User: The target is an iron sulfur domain-containing protein from Natronococcus: MTRLVELEANGPRKLEPSDIDDEKGDVAVCQCGLSASFPFCDGSHRRTGDEEEATTYVYDDDGERSVVERVVTREDVDGSDE
The starting antibody Fv is: VH: EVQLVESGGGLVKPGGSLKLSCTASGFTFSNYGMSWVRQTPEKRLEWVAFIIPSGSRKYYPDTVKGRFTISRDNAENTLYLQMSSLKSEDTAIYYCARDHYDSLDYWGLGTTLTVSS VL: DIQMTQSPSSLSASLGGRVTITCKASQDIEYDLAWYQHKPGKGPRLLIHYTSRLQPGIPSRFSGSGSGRDYSFSISNLEPEDVATYYCLQYEGNLSFGAGTKLELK

The two are predicted to dock like this:
């Protein structure tokens, strides 16, 4: 399965010792792309647990999802390949 | 210490509505996701709802989707569960739990909902 | 959704003994598994998270292990306060619990 996400940041997020959770001794980094507190996990990944293989999804700001049939680029729309 | 105190349970007829509350203390409430989990009379634990720290995203199992609404007031350190169209199958002890992305690490004592004629 | 099959449904064991409880997931849950102790009139108590990590304040006689779909939880040196029902929880996807294991002392 695949997820399409929009990212707004232009540079890296540097992690510091203060980013480590005092109670657990770790830091949870978002790997699903959906966190509202990106790059840190906020539990939004739970929505992805029932995604199907070979299927591409896009999620909106409310956490609802749609199946992506295809991705169309500006070159594809203009019809000027090659 | 971390404390979660549920309230608002009671006896309701089928088709009725009830709103549960959970007051949190001992931690920065707005930094944590929160869940409602219920224990059925058969002693099964069932997840009921999840809300992210900001409150902008909410998730439900199909069994309650459309009937239950989780919400939070981060200024008042309070979590809510608005329940409507209640069914006998909703009879359970309802727990508020702090959701720390890799487990539910603190739970309240629960509040009991009974749905019967 | 991910289904958790917990075994056995009940156990009876002697003080000072050792018990093992298992949970099998319907798919790979990548160590996203926790174990809870639940006593009547109280909320569930988190014992172990991420398969094997003890919560602060939990005695080391509680342990967990596993990978993929297959996970185990053990209590050694059983004490009277260990009488409870135990549940696994997976949190890879939508939260789901095992059916529980009721532990009694002989």
């Amino acid at each position: 399965m695949t997820r399409l996400v929009e990212l707004e940041a232009n540079g890296p997020r540097k992690l510091e010792p203060s980013d480590i959770d005092d109670e657990k001794g770790d830091v949870a980094v978002c790997q699903c792309g959906l966190s509202a507190s990106f790059p840190f996990c906020d539990g939004s990944h739970r929505r992805t647990g029932d995604e199907e293989e070979a299927t591409t999804y896009v999620y909106d700001d409310d956490g609802e999802r749609s199946v992506v049939e295809r991705v169309v680029t500006r070159e594809d729309v203009d019809g000027s390949d090659e | 210490e971390v404390q979660l105190v549920e309230s608002g349970g009671g006896l309701v007829k089928p088709g009725g509505s009830l709103k549960l509350s959970c007051t949190a203390s001992g931690f920065t409430f707005s930094n944590y996701g929160m869940s409602w989990v219920r224990q059925t009379p058969e002693k099964r634990l069932e997840w009921v709802a999840f809300i992210i720290p900001s409150g902008s995203r909410k998730y439900y199992p199909d069994t309650v989707k459309g009937r239950f609404t989780i919400s939070r007031d981060n200024a008042e350190n309070t979590l809510y569960l608005q329940m409507s169209s209640l069914k006998s199958e909703d009879t359970a002890i309802y727990y508020c739990a702090r959701d720390h992305y890799d487990s539910l690490d603190y739970w309240g004592l629960g509040t009991t909902l009974t749905v019967s004629s | 959704d991910i289904q958790m099959t917990q075994s056995p449904s009940s156990l009876s064991a002697s003080l000072g003994g050792r018990v093992t409880i298992t949970c099998k997931a319907s798919q790979d849950i990548e160590y996203d598994l926790a174990w809870y102790q639940h006593k009547p009139g109280k909320g569930p108590r988190l014992l172990i998270h991420y398969t094997s990590r003890l919560q602060p304040g939990i005695p080391s006689r509680f342990s967990g292990s596993g990978s993929g779909r297959d996970y185990s939880f053990s209590i050694s040196n059983l004490e009277p306060e260990d009488v409870a029902t135990y549940y696994c929880l997976q949190y890879e996807g939508n939260l789901s619990f095992g059916a529980g294991t009721k532990l009694e002392l002989k």
Where do they meet?

Advisor: Mainly at target residues D21 to A28, C41 to R47, and D61 to G63. Binder residues carry VH or VL, unprefixed ones are the target's, and numbering runs sequentially along each chain. Every structure and binding effect here is computed, not measured.

User: VH P53T + VH R57S + VH D102E: good idea or bad idea for binding?

Advisor: Bad idea; predicted binding drops. In CDR-H2, VH R57 hydrogen-bonds to S44 and the backbones of L34 and D61, a span serine cannot cover. VH T53 loses proline's contact with D42, and VH E102 in CDR-H3 loses the salt bridge to K24. Any of these could contribute.

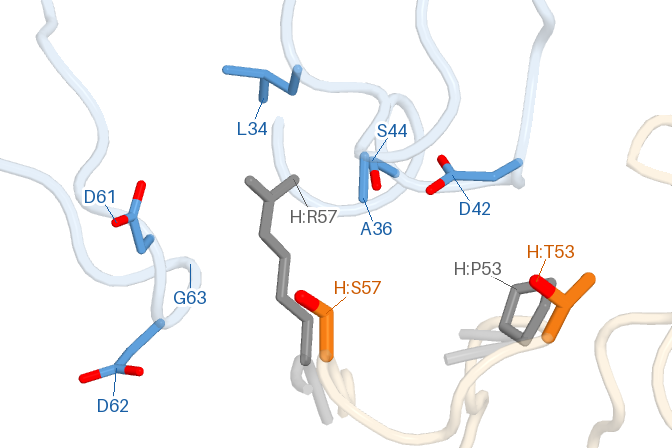
VH R57S and VH P53T near L34, D42, S44 and D61, with old side chains gray, new ones orange and target residues blue. Throughout, dashed lines are the polar contacts of just the one model drawn; the text follows the consensus of the predictions, so the two can differ.

User: Does VH S35A + VH I52V + VH H100N favour binding or disfavour it?

Advisor: Strongly disfavours it, by prediction. Beforehand, VH H100 in CDR-H3 hydrogen-bonds to D21 and K24, VH I52 rests against D42, and VH S35 in CDR-H1 grazes R46. Smaller side chains may fall short of these partners, but the mutant cannot be placed reliably enough to tell.

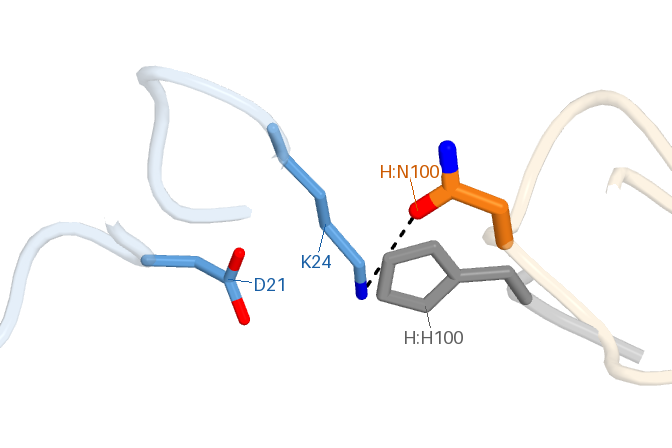
VH H100N beside D21 and K24.

User: Does VH I52V + VH D99R + VL E92L make the association less stable?

Advisor: Yes, it is predicted to be far less stable, with no dependable binding geometry. VH D99 in CDR-H3 normally forms a salt bridge with R46, so arginine there plausibly turns attraction into repulsion. That cannot be separated from trimming VH I52 beside D42 or replacing VL E92 near H45.

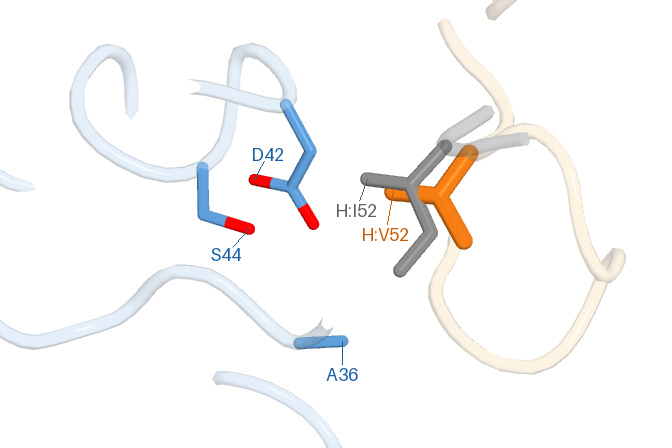
VH I52V, overlaid on the earlier design's pose, near A36, D42 and S44.

User: Up, down, or flat: how does VH I52Q + VH Y101R + VL H49F affect binding?

Advisor: Sharply down, in the prediction. The original residues all lie against the target: VH I52 on D42, VH Y101 on A28 and C41, and framework residue VL H49 on K24. Where their replacements sit is uncertain, so the cause stays open.

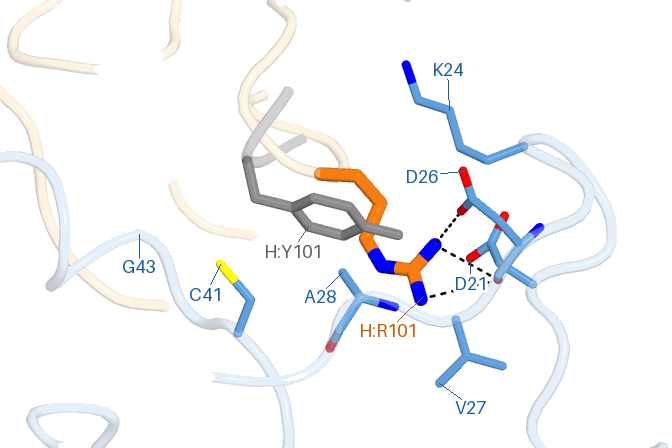
VH Y101R among K24, D26, A28 and C41.

User: Is VH F50M + VH P53N + VH D102E a gain or a loss?

Advisor: A predicted loss. The rings of VH F50 and VH P53 fit against G43 and D42, while their more flexible replacements only skim the target. VH E102 keeps the K24 salt bridge this time, so looser CDR-H2 packing is a plausible cause, though VH H100 also loses its backbone hydrogen bond to K24.

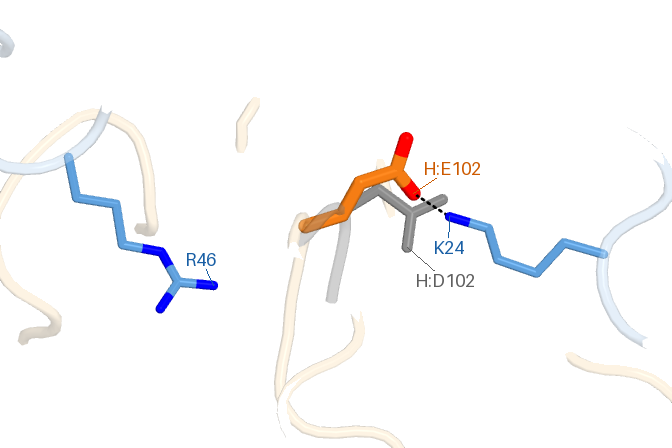
VH D102E with K24 and R46.

User: VH S35E + VH D99N + VH Y106F: good idea or bad?

Advisor: Bad; computed affinity falls. The salt bridge to R46 moves from VH D99 to VH E35, while VH position 106 stays marginal to E23. Elsewhere, some contacts form and others lapse. An acid at another position may be an imperfect substitute for VH D99.

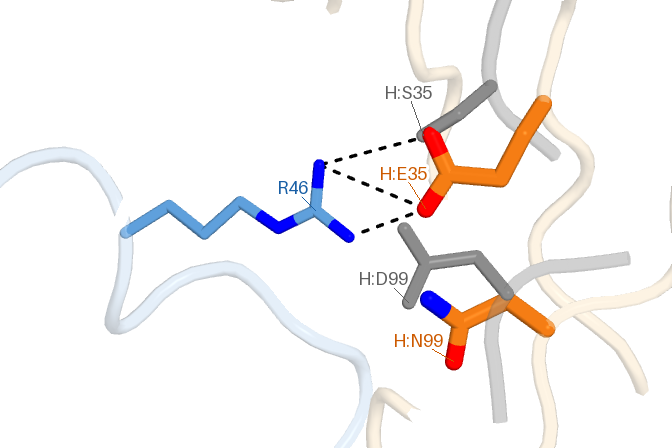
VH D99N and VH S35E around R46.

User: Does VH Y101E + VL P56L + VL G93L favour binding or disfavour it?

Advisor: Favours it, as modelled, and all three edits enter the working design. Two glancing contacts become substantial: VL L56 in CDR-L2 lies against E23 with a hydrogen bond between their backbones, and VL L93 in CDR-L3 covers G49 and D50. VH E101 trades C41 for K24 and keeps A28, although it sits near the acidic D21 and D26. Meanwhile, VH D102 leaves K24 to form a salt bridge with R46 and a hydrogen bond with H45. Both the added packing and this rearrangement may help, but no single edit can take the credit.

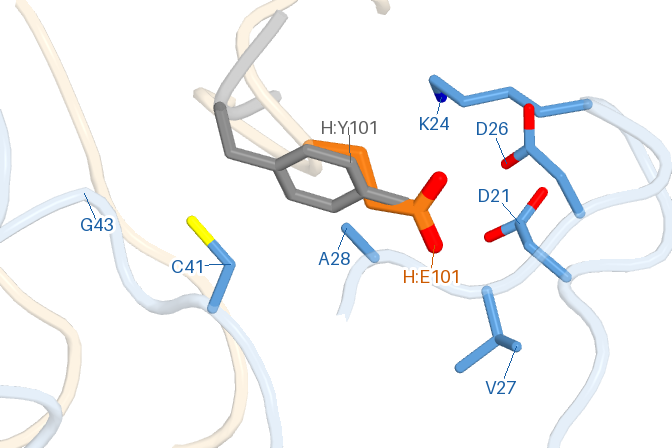
VH Y101E amid D21, K24, D26, A28 and C41.

User: Does VH D102Y make this working design's association less stable?

Advisor: Yes, much less stable in the prediction. Tyrosine settles against D26, giving up aspartate's bonds to H45 and R46, and VL L56 loses hold of E23. This lone edit suggests that a small acid suits the position far better than a bulky neutral ring.

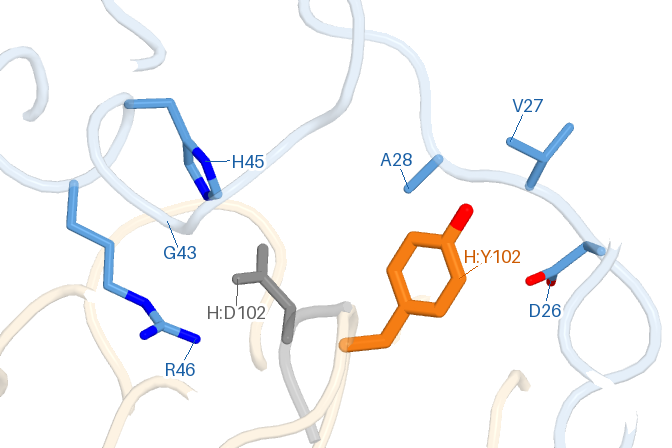
VH D102Y with D26, H45 and R46.

User: Up, down, or flat for VH S56T + VH D102R + VL Y91G?

Advisor: Predicted binding goes far down. VH R102 loses the same bonds to H45 and R46 and brings a positive charge near R46. VL G91 gains a backbone hydrogen bond to H45 but lacks the ring that leaned on R46. VH T56, like serine, just brushes D61 and D62. Stripping R46 of partners is the likely cost.

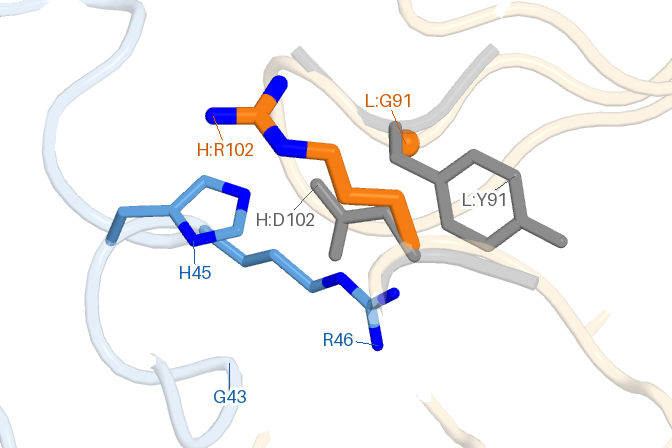
VH D102R and VL Y91G near G43, H45 and R46.

User: Is VH K58D + VH Y59V + VL Y91N a gain or a loss, in your view?

Advisor: A large computed loss. VH D58 keeps the hydrogen bond to R47, which uses the binder's backbone. VH V59 still meets R46 and R47 but loses tyrosine's packing and hydrogen bond at S44, and VL N91 scarcely reaches R46. The missing rings may matter most.

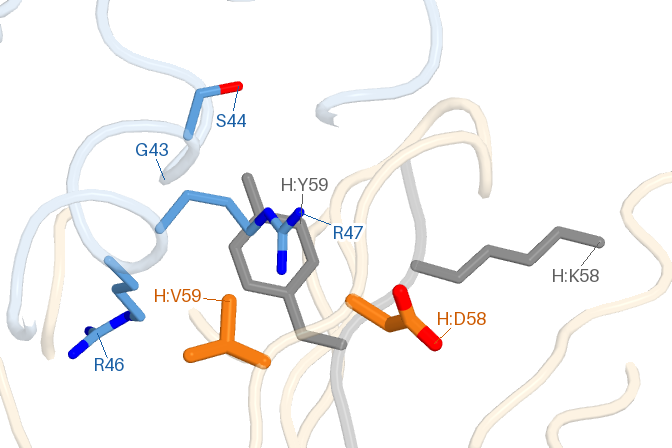
VH Y59V and VH K58D beside S44, R46 and R47.

User: VH F50I + VH K58R + VL D32N: good idea or bad?

Advisor: Bad; expected binding drops steeply, and no trustworthy pose emerges. In the working design, VH F50 lies over G43 and R46, VH K58 bonds to R47 through its backbone, and VL D32 in CDR-L1 grazes H45. This mutant alone cannot show which edit hurts.

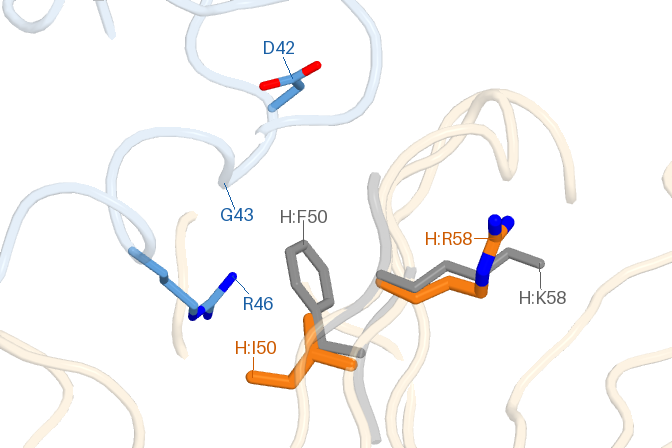
VH F50I and VH K58R with D42, G43 and R46.

User: Does VL Y91W favour binding or disfavour it?

Advisor: Heavily disfavours it, as computed. Tryptophan still contacts R46, but in CDR-H3, VH D105 loses its salt bridge to K24 and VH Y106 loses its hydrogen bond and packing with E23. The larger ring may displace that neighbouring loop.

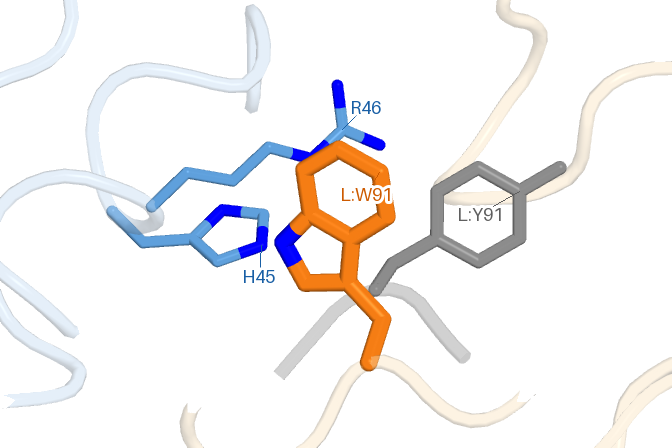
VL Y91W next to H45 and R46.

User: Does VH F50I alone make the association less stable?

Advisor: Yes, far less stable by prediction, so this edit suffices without its earlier companions. Again, the complex has no reliable arrangement. Glycine leaves the backbone exposed at G43, and a flat ring probably covers it and R46 better than branched isoleucine can.

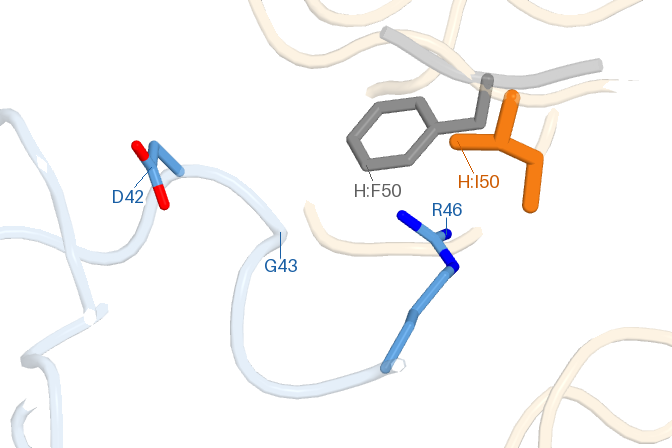
VH F50I by D42, G43 and R46.

User: Up, down, or flat for VH F50V + VH R57N + VH S103Y?

Advisor: Far down, as modelled. The edits remove the ring over G43, the arginine reaching L34 and S44, and the serine that hydrogen-bonds to K24. The new contacts cannot be assigned, but the result fits the earlier trouble with a branched residue replacing VH F50.

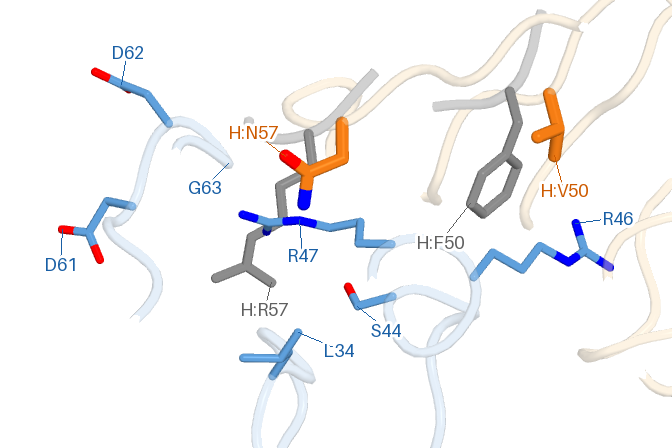
VH R57N and VH F50V near L34, S44, R46 and D62.

User: Is VL E92I a gain or a loss?

Advisor: A predicted gain, and it joins the working design. Both side chains only skirt H45, R46 and G49, so direct contacts do not explain it. The benefit may be indirect: VH E101 gains a hydrogen bond to the A28 backbone, and VL Q55 now meets E23.

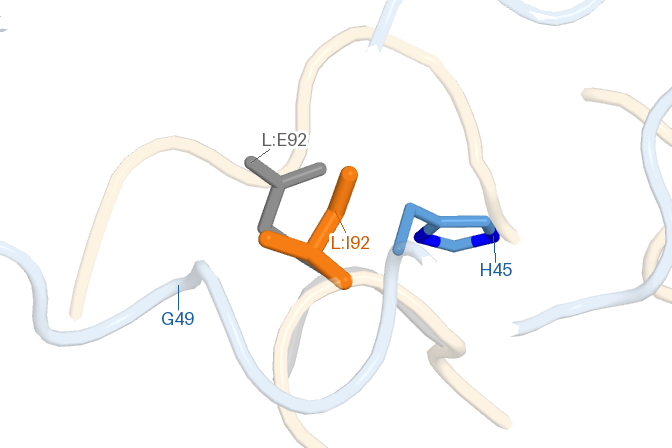
VL E92I near H45 and G49.

User: Which design is best overall?

Advisor: The one carrying VH Y101E + VL P56L + VL E92I + VL G93L: VH: EVQLVESGGGLVKPGGSLKLSCTASGFTFSNYGMSWVRQTPEKRLEWVAFIIPSGSRKYYPDTVKGRFTISRDNAENTLYLQMSSLKSEDTAIYYCARDHEDSLDYWGLGTTLTVSS VL: DIQMTQSPSSLSASLGGRVTITCKASQDIEYDLAWYQHKPGKGPRLLIHYTSRLQLGIPSRFSGSGSGRDYSFSISNLEPEDVATYYCLQYILNLSFGAGTKLELK
Its predicted binding is far better than the starting design's, with moderate confidence in the modelled interface.

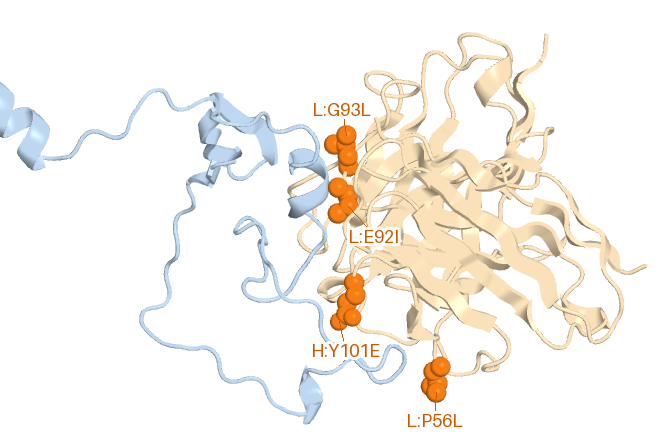
The final complex, with the target pale blue, the binder pale orange and side chains that differ from the start as orange spheres.

User: What does this target want from a binder?

Advisor: The predictions favour surrounding R46 with both acids and rings: aspartates at VH 99 and VH 102, phenylalanine at VH 50, and tyrosines at VH 59 and VL 91. Single edits support VH F50, VH D102 and VL Y91 most directly, along with isoleucine over glutamate at VL 92.

On the weaker evidence of combined edits, they favour a long hydrogen-bond donor at VH R57, nonpolar packing on D42 from VH I52 and VH P53, polar VH H100 and VH E101 facing D21 to A28, and leucines at VL 56 and VL 93 reaching E23, G49 and D50.

They disfavour branched aliphatic residues at VH 50, shrinking or enlarging VL Y91, and replacing the acids beside R46 with neutral or positive side chains.